The target is the C2 Aida-type domain-containing protein from Trichoplax, and the binder is a 75-residue minibinder.

Target sequence: MDNGTKLHLSSSSGHHLYVCILKIQVKNATQIVDPYITVSLKDRQGMDLCDIQNTPIATIKEGNEIYFNNNIAIPIPLTKVPKDAAIFFELKHFKVKKKSTSIKCFAFLEENQMKEGHVCTELYKKPVDYKRRKLSLLTSQPVFLHLDLAIV

Starting binder sequence: QDEYEARRIEERFERFFKNMKKQFKRLKKSGDAEVDFAKLLRFALRQLERFVKRLPKSQRKLMKSILEKLKEKIR

Predicted starting complex, target first:
Amino acid sequence: MDNGTKLHLSSSSGHHLYVCILKIQVKNATQIVDPYITVSLKDRQGMDLCDIQNTPIATIKEGNEIYFNNNIAIPIPLTKVPKDAAIFFELKHFKVKKKSTSIKCFAFLEENQMKEGHVCTELYKKPVDYKRRKLSLLTSQPVFLHLDLAIV
Amino acid sequence: QDEYEARRIEERFERFFKNMKKQFKRLKKSGDAEVDFAKLLRFALRQLERFVKRLPKSQRKLMKSILEKLKEKIR
Repeated sequence: MDNGTKLHLSSSSGHHLYVCILKIQVKNATQIVDPYITVSLKDRQGMDLCDIQNTPIATIKEGNEIYFNNNIAIPIPLTKVPKDAAIFFELKHFKVKKKSTSIKCFAFLEENQMKEGHVCTELYKKPVDYKRRKLSLLTSQPVFLHLDLAIV
Repeated sequence: QDEYEARRIEERFERFFKNMKKQFKRLKKSGDAEVDFAKLLRFALRQLERFVKRLPKSQRKLMKSILEKLKEKIR
């Protein structure tokens, strides 16, 4: 019997999600100071499954869009990601008046959405809800976080 | 003016490359021998090409040259 079938199924075609954060659509993007995105993989209880990552501060802001073009590798294989897990994307910025970093909005990508391709995720008002029970859309307008996904 | 724009673009390009190297290292540290680094490299280069397309027309030729040099450093 062919015992090599397992090795073929576990080929080097990919086990990890690799995310390119393309852009985020937010009103008055040019007025947002030092924007960056915190990326975390959370289980259903809101606990981190791996170390969080931060993008660099984005420098391309045009009208109502912030361009990141920043890559994030998820260091846990997809087979080890719990079914109810989600990747959270928290847009943060500097409030000059208060001299502190604040969350502007957030988005998430649930485990069942972790597939190759271009994905647009909705934006929600703070505070961040890692359990995804009480979500309020940031705006009635169709604004999104734009992602490009690969499984490597 | 053009020198200023070129320096800003070069800084963004360097940050993208630095970030890409960081992510490759993170996956290598995971110890997963099944990671498809060739596919990862192709995906990352497509994203970098998307970045280059947003550059002013006058800067694209220079950045394509830099991109080829970066491809050699990754390999």

Structures and outcomes here are all computed, not measured: they are likely, but nobody has verified them in the laboratory.

## Variant 1: A44T, Q47H and R54M

The variant carrying A44T, Q47H and R54M is predicted to show stronger binding than the starting design. All three mutations lie on helix 2 of the binder. Gln47 packs against the target's Cys20 and Asp148 and hydrogen-bonds to Asp148, and His47 keeps all of that. Ala44 has no steady partner, while Thr44 makes light contact with the target's Tyr18 and Asn71. The largest change is at position 54, where Arg54 gives up a salt bridge with Glu62 and a hydrogen bond to Tyr67, and Met54 packs on Ile60 and Tyr67 instead. A plausible reading is that an uncharged, greasy side chain suits that pair better, though the three mutations are not separated. All three are carried forward, and this variant becomes the incumbent.

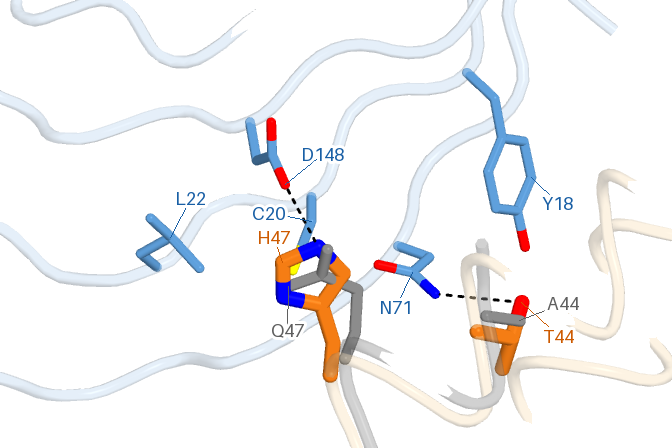
Close-up of Q47H and A44T, with target residues Tyr18, Cys20, Leu22, Asn71 and Asp148; old side chains are gray, new ones orange and the target's residues blue. Each close-up shows one of several predicted models, with close polar atoms joined by dashes; some don't hold up in repeat predictions, and the text doesn't count them.

## Variant 2: Q23R, R26T and M54I

The interaction made by the Q23R, R26T and M54I variant is predicted to lose a great deal of strength against the incumbent. In helix 1, Gln23 lies across the target's Tyr18, Asn71, Ile72 and Ala73, with hydrogen bonds to Gln53 and to the backbone of Ala73. One turn on, Arg26 also reaches Gln53. Met54, on helix 2, covers Ile60 and Tyr67. With all three replaced, the model finds no placement it trusts, so the new contacts are unknown. Arginine is longer than glutamine and charged, which may sit badly in so crowded a spot, but the blame cannot be divided among the three. The incumbent stays.

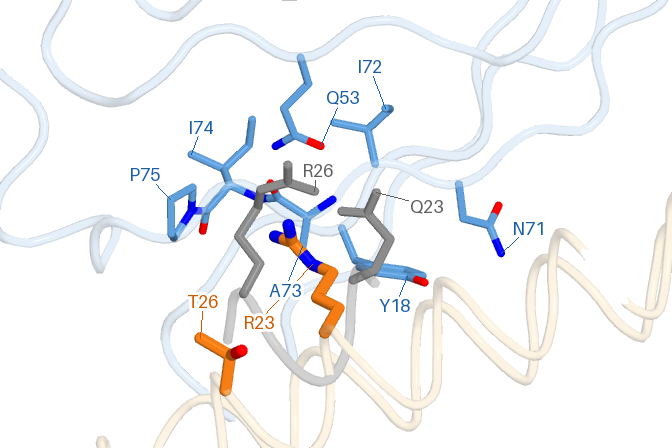
Close-up of Q23R and R26T, laid onto the earlier design's pose, with target residues including Tyr18, Gln53, Asn71, Ile72 and Ala73.

## Variant 3: F16W, R26G and D32Q

Under the F16W, R26G and D32Q variant, interaction with the target is predicted to be strongly disfavoured. Phe16, early in helix 1, only grazes the target's Asn69. Arg26 packs on and hydrogen-bonds to Gln53, and glycine has no side chain with which to do either. Asp32, in the loop after helix 1, hydrogen-bonds to His15 and His16. Glutamine is still polar but lacks the negative charge, which may matter beside two histidines. The model gives no dependable pose for the triple change, so the three mutations cannot be ranked against one another. The incumbent is unchanged.

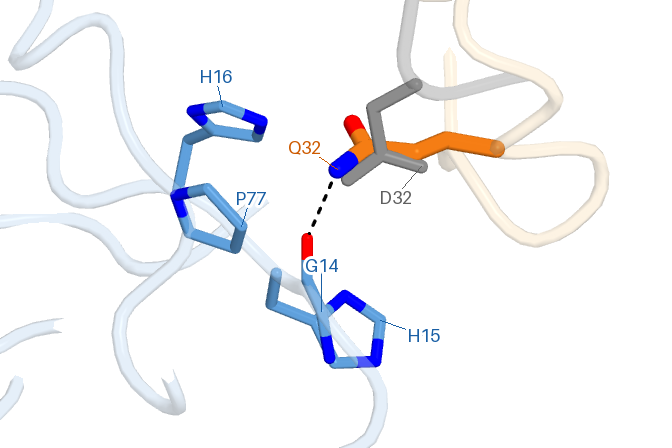
Close-up of D32Q, with target residues Gly14, His15, His16 and Pro77.

## Variant 4: R26G, K39L and F43M

Against the incumbent, R26G, K39L and F43M together are predicted to leave the binder a much poorer one. Arg26 again loses its reach to Gln53. Lys39, at the start of helix 2, forms a salt bridge with the target's Glu116, hydrogen-bonds to the backbone of Ile151 and packs on Val152. Leucine, having no charge, cannot make that salt bridge. Phe43, a turn further along, packs on Tyr18, Cys20, Asp148, Leu149 and Ala150, and methionine there is greasy but not aromatic. The model cannot place this variant reliably, and which mutation does the most harm stays open. None is kept.

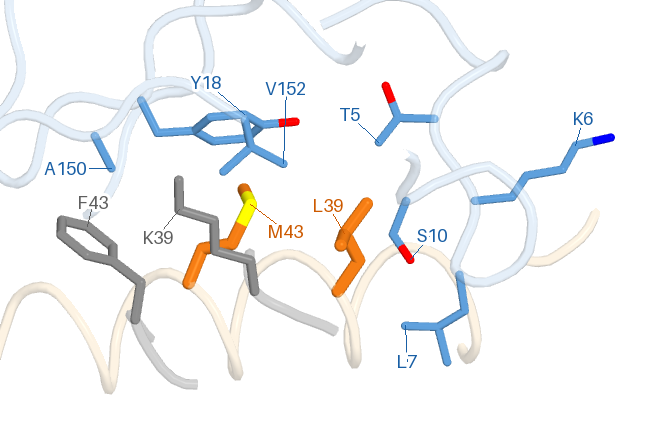
Close-up of F43M and K39L, with target residues including Ser10, Tyr18, Ala150 and Val152.

## Variant 5: L40A

For L40A, predicted binding to the target is higher. Position 40 is near the start of helix 2. Leu40 packs on the target's Tyr18 and Val152, while the much smaller Ala40 keeps only the contact with Val152. The listed contacts therefore shrink as the prediction improves, and they do not explain the gain by themselves. One possibility is that leucine is slightly too bulky here and alanine lets the helix settle more comfortably. As the only mutation, L40A earns the credit alone. It is carried forward, and this variant is the new incumbent.

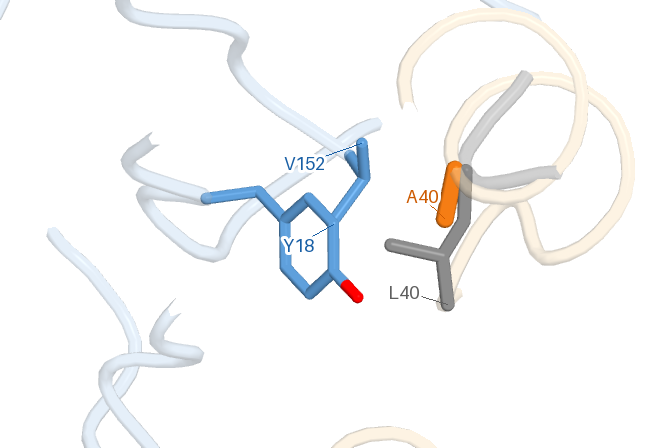
Close-up of L40A, with target residues Tyr18 and Val152.

## Variant 6: Q23F, E34R and K39R

For the Q23F, E34R and K39R variant, we'd expect binding to be far weaker than the incumbent's. Gln23 bonds to the target's Gln53 and to the backbone of Ala73, and phenylalanine's side chain can form neither hydrogen bond. Glu34, in the loop, packs on and hydrogen-bonds to His15, and E34R reverses its charge. K39R is the mildest on paper, since arginine keeps the positive charge that faces Glu116. No trustworthy pose comes out of the model, so the fate of that salt bridge is unknown. The loss of glutamine's hydrogen bonds is a reasonable suspect, but not an isolated one. The incumbent stands.

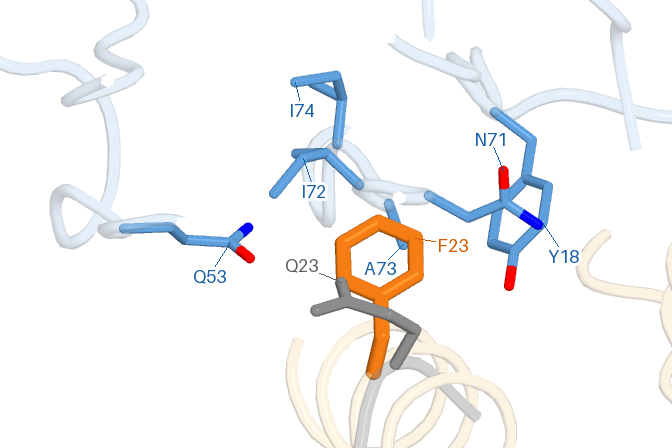
Close-up of Q23F, laid onto the earlier design's pose, with target residues including Tyr18, Gln53, Asn71, Ile72 and Ala73.

## Variant 7: R26Q, F43H and T44Y

The variant with R26Q, F43H and T44Y is predicted to show much weaker binding than the incumbent. Phe43 is embedded among the target's Tyr18, Cys20, Asp148, Leu149 and Ala150. Histidine keeps an aromatic ring there but is smaller and more polar, a likely poor match for so greasy a setting. Next to it, Thr44 hydrogen-bonds to Asn71, and tyrosine is far bulkier. R26Q shortens the side chain that reaches Gln53 and removes its charge. The variant's pose is too uncertain to read, and the three effects cannot be told apart. The incumbent is retained.

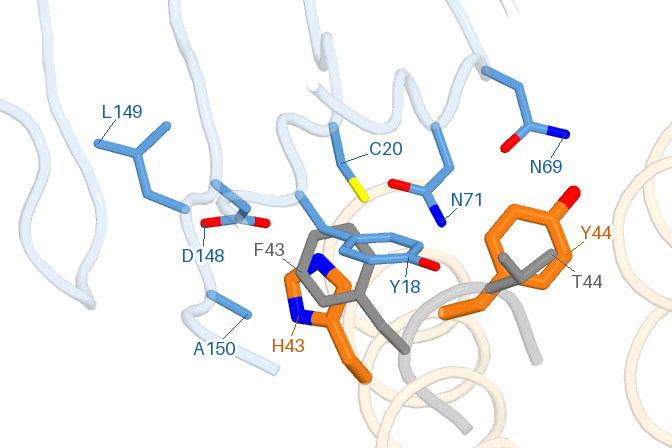
Close-up of F43H and T44Y, with target residues including Tyr18, Cys20, Asn71, Asp148 and Leu149.

## Variant 8: L27M, S30V and F51L

The interaction made by the L27M, S30V and F51L variant is predicted to lose strength against the incumbent. This time the model does offer a pose. Leu27, in helix 1, packs on the target's His16, Tyr18 and Ala73; Met27 swaps Tyr18 for Val152. Ser30, at the end of that helix, touches Pro75, and Val30 finds no steady partner. Phe51, on helix 2, packs on Ile60, whereas Leu51 merely skims Asn69. Elsewhere, Asp32 loses its hydrogen bond to His15 and its packing on His16, and Gln23 no longer packs on Asn71. Leucine's smaller, non-aromatic side chain may be too short to cover Ile60, though the mutations are not separated. None is adopted.

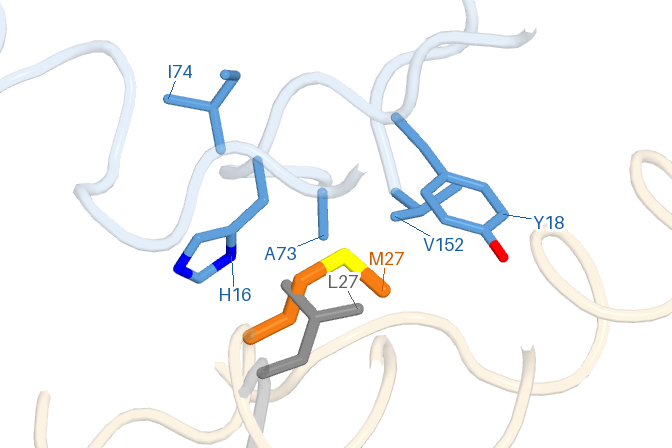
Close-up of L27M, with target residues His16, Tyr18, Ala73, Ile74 and Val152.

## Variant 9: R26Y, A40D and F43L

Under the R26Y, A40D and F43L variant, interaction with the target is predicted to be heavily disfavoured. Ala40 packs on the target's Val152, and A40D places a negative charge beside that greasy residue. F43L keeps a hydrophobic side chain but gives up the aromatic ring that lies against Tyr18 and the strand residues around it. R26Y trades a charged chain for a bulky ring near Gln53. The model commits to no pose. A charge set against Val152 is a sensible explanation for part of the loss, but only part. The incumbent remains.

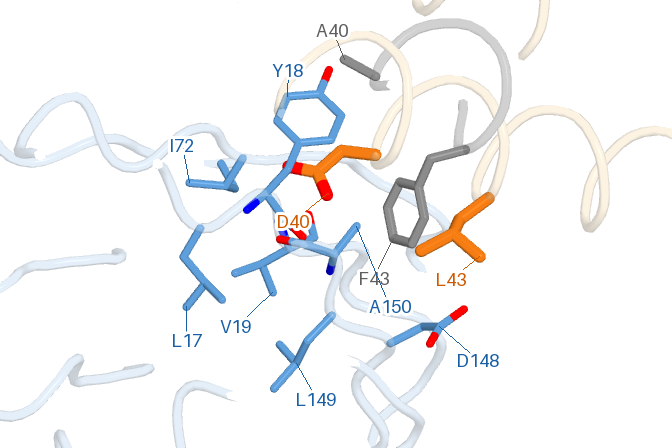
Close-up of F43L and A40D, laid onto the earlier design's pose, with target residues including Tyr18, Val19, Asp148, Leu149 and Ala150.

## Variant 10: R12L, R26N and L27S

Against the incumbent, R12L, R26N and L27S are predicted to leave the binder a far poorer one. All three mutations fall on helix 1. Arg12 packs on the target's Ile60, Arg26 on Gln53, and Leu27 on His16, Tyr18 and Ala73. L27S replaces a greasy side chain with a small polar one, which would be expected to cover Tyr18 and Ala73 poorly. R26N leaves a shorter, uncharged group near Gln53. The resulting pose cannot be trusted, so these remain inferences from the old contacts. The incumbent is kept as it is.

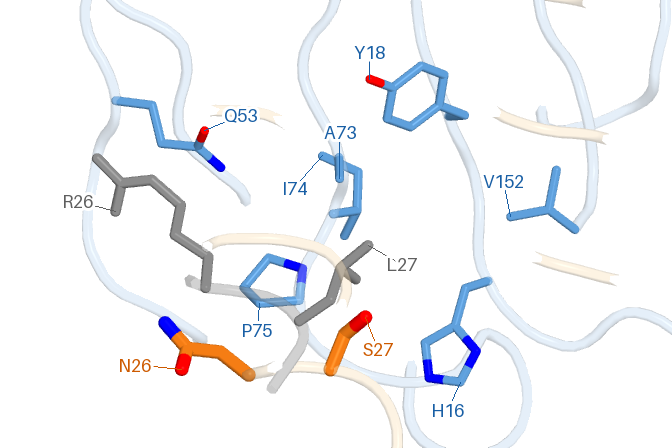
Close-up of L27S and R26N, with target residues including His16, Tyr18, Gln53, Ala73 and Val152.

## Variant 11: Q23R, F51L and M54R

For Q23R, F51L and M54R, predicted binding to the target is much lower. Gln23 once more gives up its place over the target's Tyr18, Asn71, Ile72 and Ala73. Phe51, which packs on Ile60, becomes leucine, and Met54, which packs on Tyr67, becomes arginine, the residue the starting design had there. The model yields no usable pose. Arginine's charge and length again look ill-suited to the position Gln23 fills, although Q23R has never been tried alone. No mutation is carried forward.

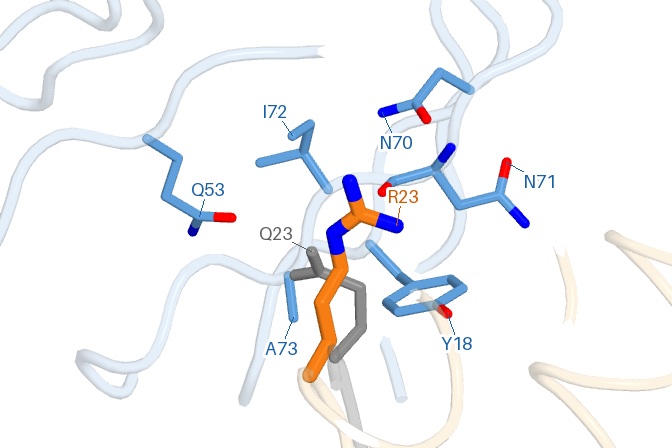
Close-up of Q23R, laid onto the earlier design's pose, with target residues including Tyr18, Gln53, Asn71, Ile72 and Ala73.

## Variant 12: D36G

For the D36G variant, we'd expect binding to be far weaker than the incumbent's. Asp36 sits in the loop just before helix 2, where its backbone hydrogen-bonds to the backbone of the target's Val152 and its side chain packs on the same residue. Glycine could in principle make the same backbone bond, so the lost side-chain packing seems too little to explain so large a drop. Glycine's extra flexibility may loosen the loop, but the model gives no firm pose to check this against. With a single mutation, the predicted loss belongs to D36G itself. The incumbent stays.

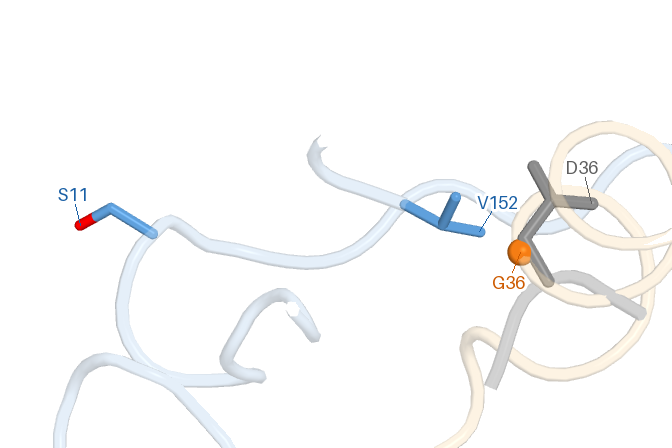
Close-up of D36G, with target residues Ser11 and Val152.

## Variant 13: N19F

The N19F variant is predicted to show binding on par with the incumbent's. Asn19, in helix 1, makes one hydrogen bond, to the backbone of the target's Asn71. Phe19 drops it and packs instead on Asn54, Thr55, Pro56, Asn70 and Ile72. Nearby, Phe16 now packs on Asn69, and Met20 on Asn70 and Asn71. The contact surface clearly grows, yet the prediction hardly moves; perhaps the new packing only pays for the lost hydrogen bond. The mutation is not adopted, and the incumbent keeps Asn19.

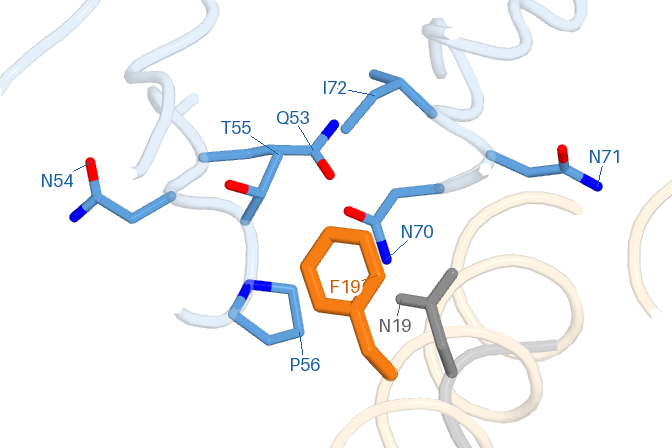
Close-up of N19F, with target residues including Asn54, Thr55, Pro56, Asn70 and Ile72.

## Variant 14: Q23Y, L27I and R46K

The interaction made by the Q23Y, L27I and R46K variant is predicted to lose much of its strength against the incumbent. Here the contacts can be read. Tyr23 packs only on the target's Ala73, losing Tyr18, Asn71, Ile72 and both hydrogen bonds. Ile27 holds on to His16 and gains Pro75 but loses Tyr18 and Ala73. On helix 2, Lys46 preserves the salt bridge Arg46 makes with Asp148, so that swap looks the least disruptive. Asn19 and Arg26 also lose their contacts. Tyrosine is probably too bulky to lie where glutamine does, though L27I may contribute. The incumbent is unchanged.

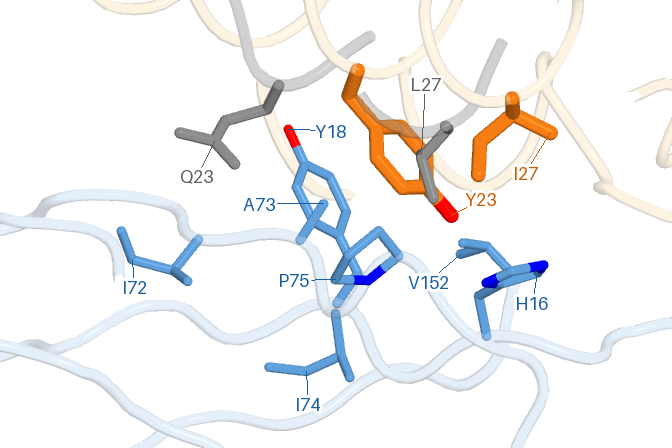
Close-up of Q23Y and L27I, with target residues including His16, Tyr18, Ile72, Ala73 and Pro75.

## Variant 15: N19L, R26L and F43E

Under the N19L, R26L and F43E variant, interaction with the target is predicted to be severely disfavoured. F43E is the most drastic of the three: it puts a negative charge where Phe43 packs on the target's Leu149 and Ala150, and close to the target's own negative Asp148. Repulsion there is a likely contributor. N19L removes the hydrogen bond to the backbone of Asn71, and R26L the one to Gln53. The model finds no convincing pose, and the mutations are not disentangled. None is kept.

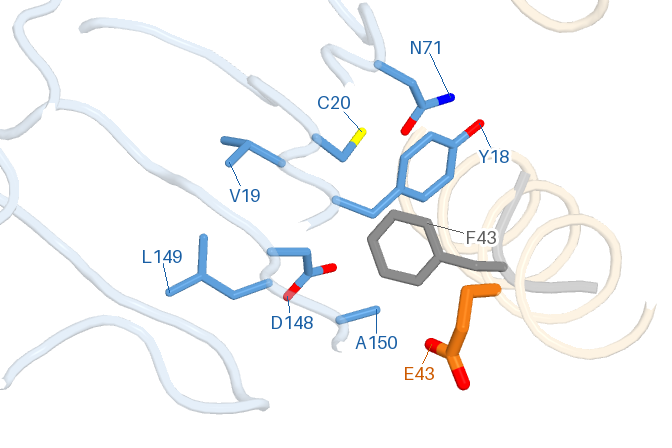
Close-up of F43E, with target residues including Tyr18, Cys20, Asp148, Leu149 and Ala150.

## Variant 16: F24L, D36Q and A40E

Against the incumbent, F24L, D36Q and A40E are predicted to leave the binder a far poorer one. Phe24, in helix 1, just brushes the target's Tyr18, so little contact is at stake there. Asp36 and Ala40 both lie against Val152. D36Q swaps a short acid for a longer neutral side chain, and A40E sets a long charged one where a small methyl group had been. Size and charge at position 40 may both count against it, but without a dependable pose the cause stays shared. The incumbent holds.

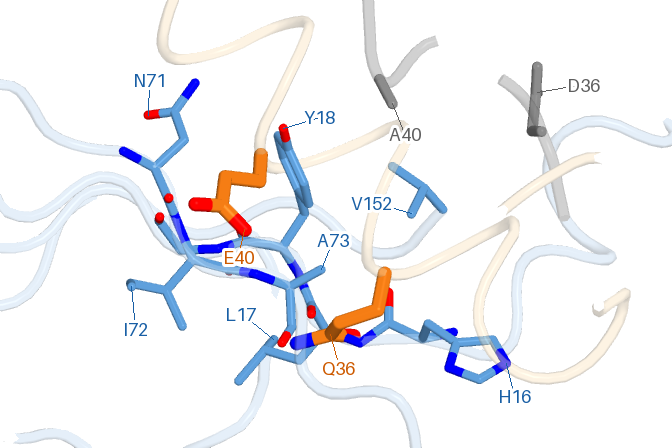
Close-up of A40E and D36Q, laid onto the earlier design's pose, with target residues including His16, Tyr18, Asn71, Ala73 and Val152.

## Variant 17: N19F, F51H and K64Q

For N19F, F51H and K64Q, predicted binding to the target is higher. Phe19 makes the same packing as it does alone, on the target's Asn54, Thr55, Pro56, Asn70 and Ile72. Phe51 packs on Ile60; His51 keeps that contact, adds Asn69 and hydrogen-bonds to it. Position 64, on helix 3, has no steady target contact before or after. Some contacts go, among them Thr44's hydrogen bond to Asn71. Since N19F alone leaves predicted binding about level, the gain needs F51H, K64Q or the combination. Histidine's ability to pack and hydrogen-bond at once makes F51H a plausible source, but it is not isolated. All three mutations are carried forward, and this variant becomes the incumbent.

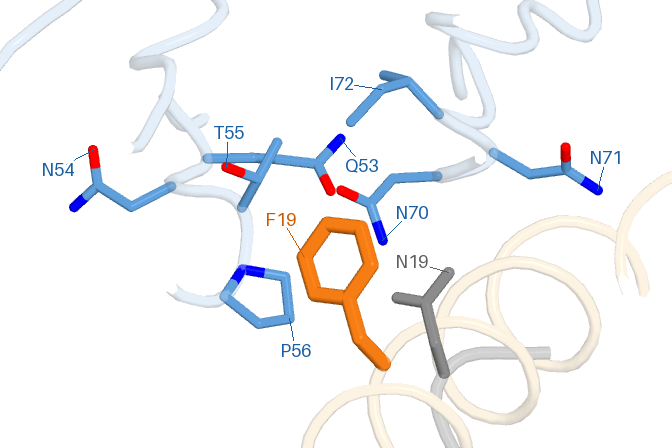
Close-up of N19F, with target residues including Asn54, Thr55, Pro56, Asn70 and Ile72.

## The final design

The last variant is the overall best, and it is predicted to bind far better than the starting design. It differs from the start by N19F, L40A, A44T, Q47H, F51H, R54M and K64Q.

Final binder sequence: QDEYEARRIEERFERFFKFMKKQFKRLKKSGDAEVDFAKALRFTLRHLERHVKMLPKSQRKLMQSILEKLKEKIR

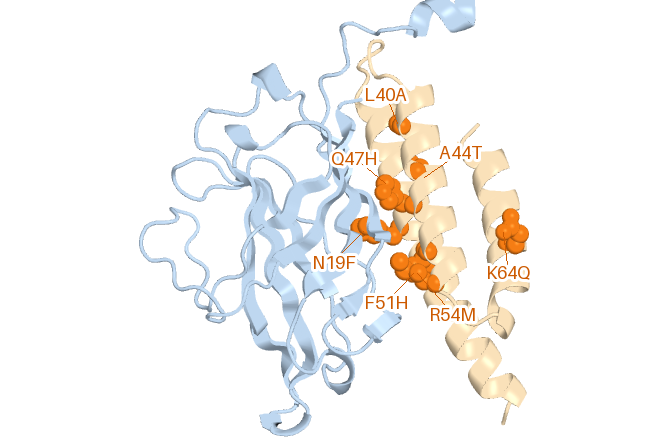
The whole final complex, with the target in pale blue, the binder in pale orange and the side chains that differ from the start as orange spheres.

## What this target wants from a binder

The predictions favor two helices laid across the target's strands, with a loop between them that holds on to Val152. At the centre, binder position 43 appears to want phenylalanine against Tyr18, Cys20, Leu149 and Ala150: methionine, histidine, leucine and glutamate all appear only in variants predicted to lose heavily, though never alone. Position 23 favors glutamine, which packs and hydrogen-bonds at once; arginine, phenylalanine and tyrosine all accompany large predicted losses. Leucine looks the safest choice at position 27, though its replacements, too, were only tried in company.

Near Val152, the predictions favor a small alanine at position 40, the clearest single gain, and argue against acids there. Asp36 should stay, since glycine alone is predicted to be very costly. Lys39 is best left to pair with Glu116; even arginine appears only in a losing combination. Arg26 is also best kept, as every replacement comes with a large predicted loss, though always in company.

Around the target's Asp148, histidine at position 47 and a positive charge at 46 fit well. Toward Ile60, Asn69 and Tyr67, the best design uses histidine at 51 and methionine at 54. Phenylalanine at 19 covers more of the target, but on its own it brings no predicted gain. What the predictions say to avoid, above all, is negative charge or lost aromatic packing at the greasy centre, bulk in place of Gln23, and glycine in the connecting loop.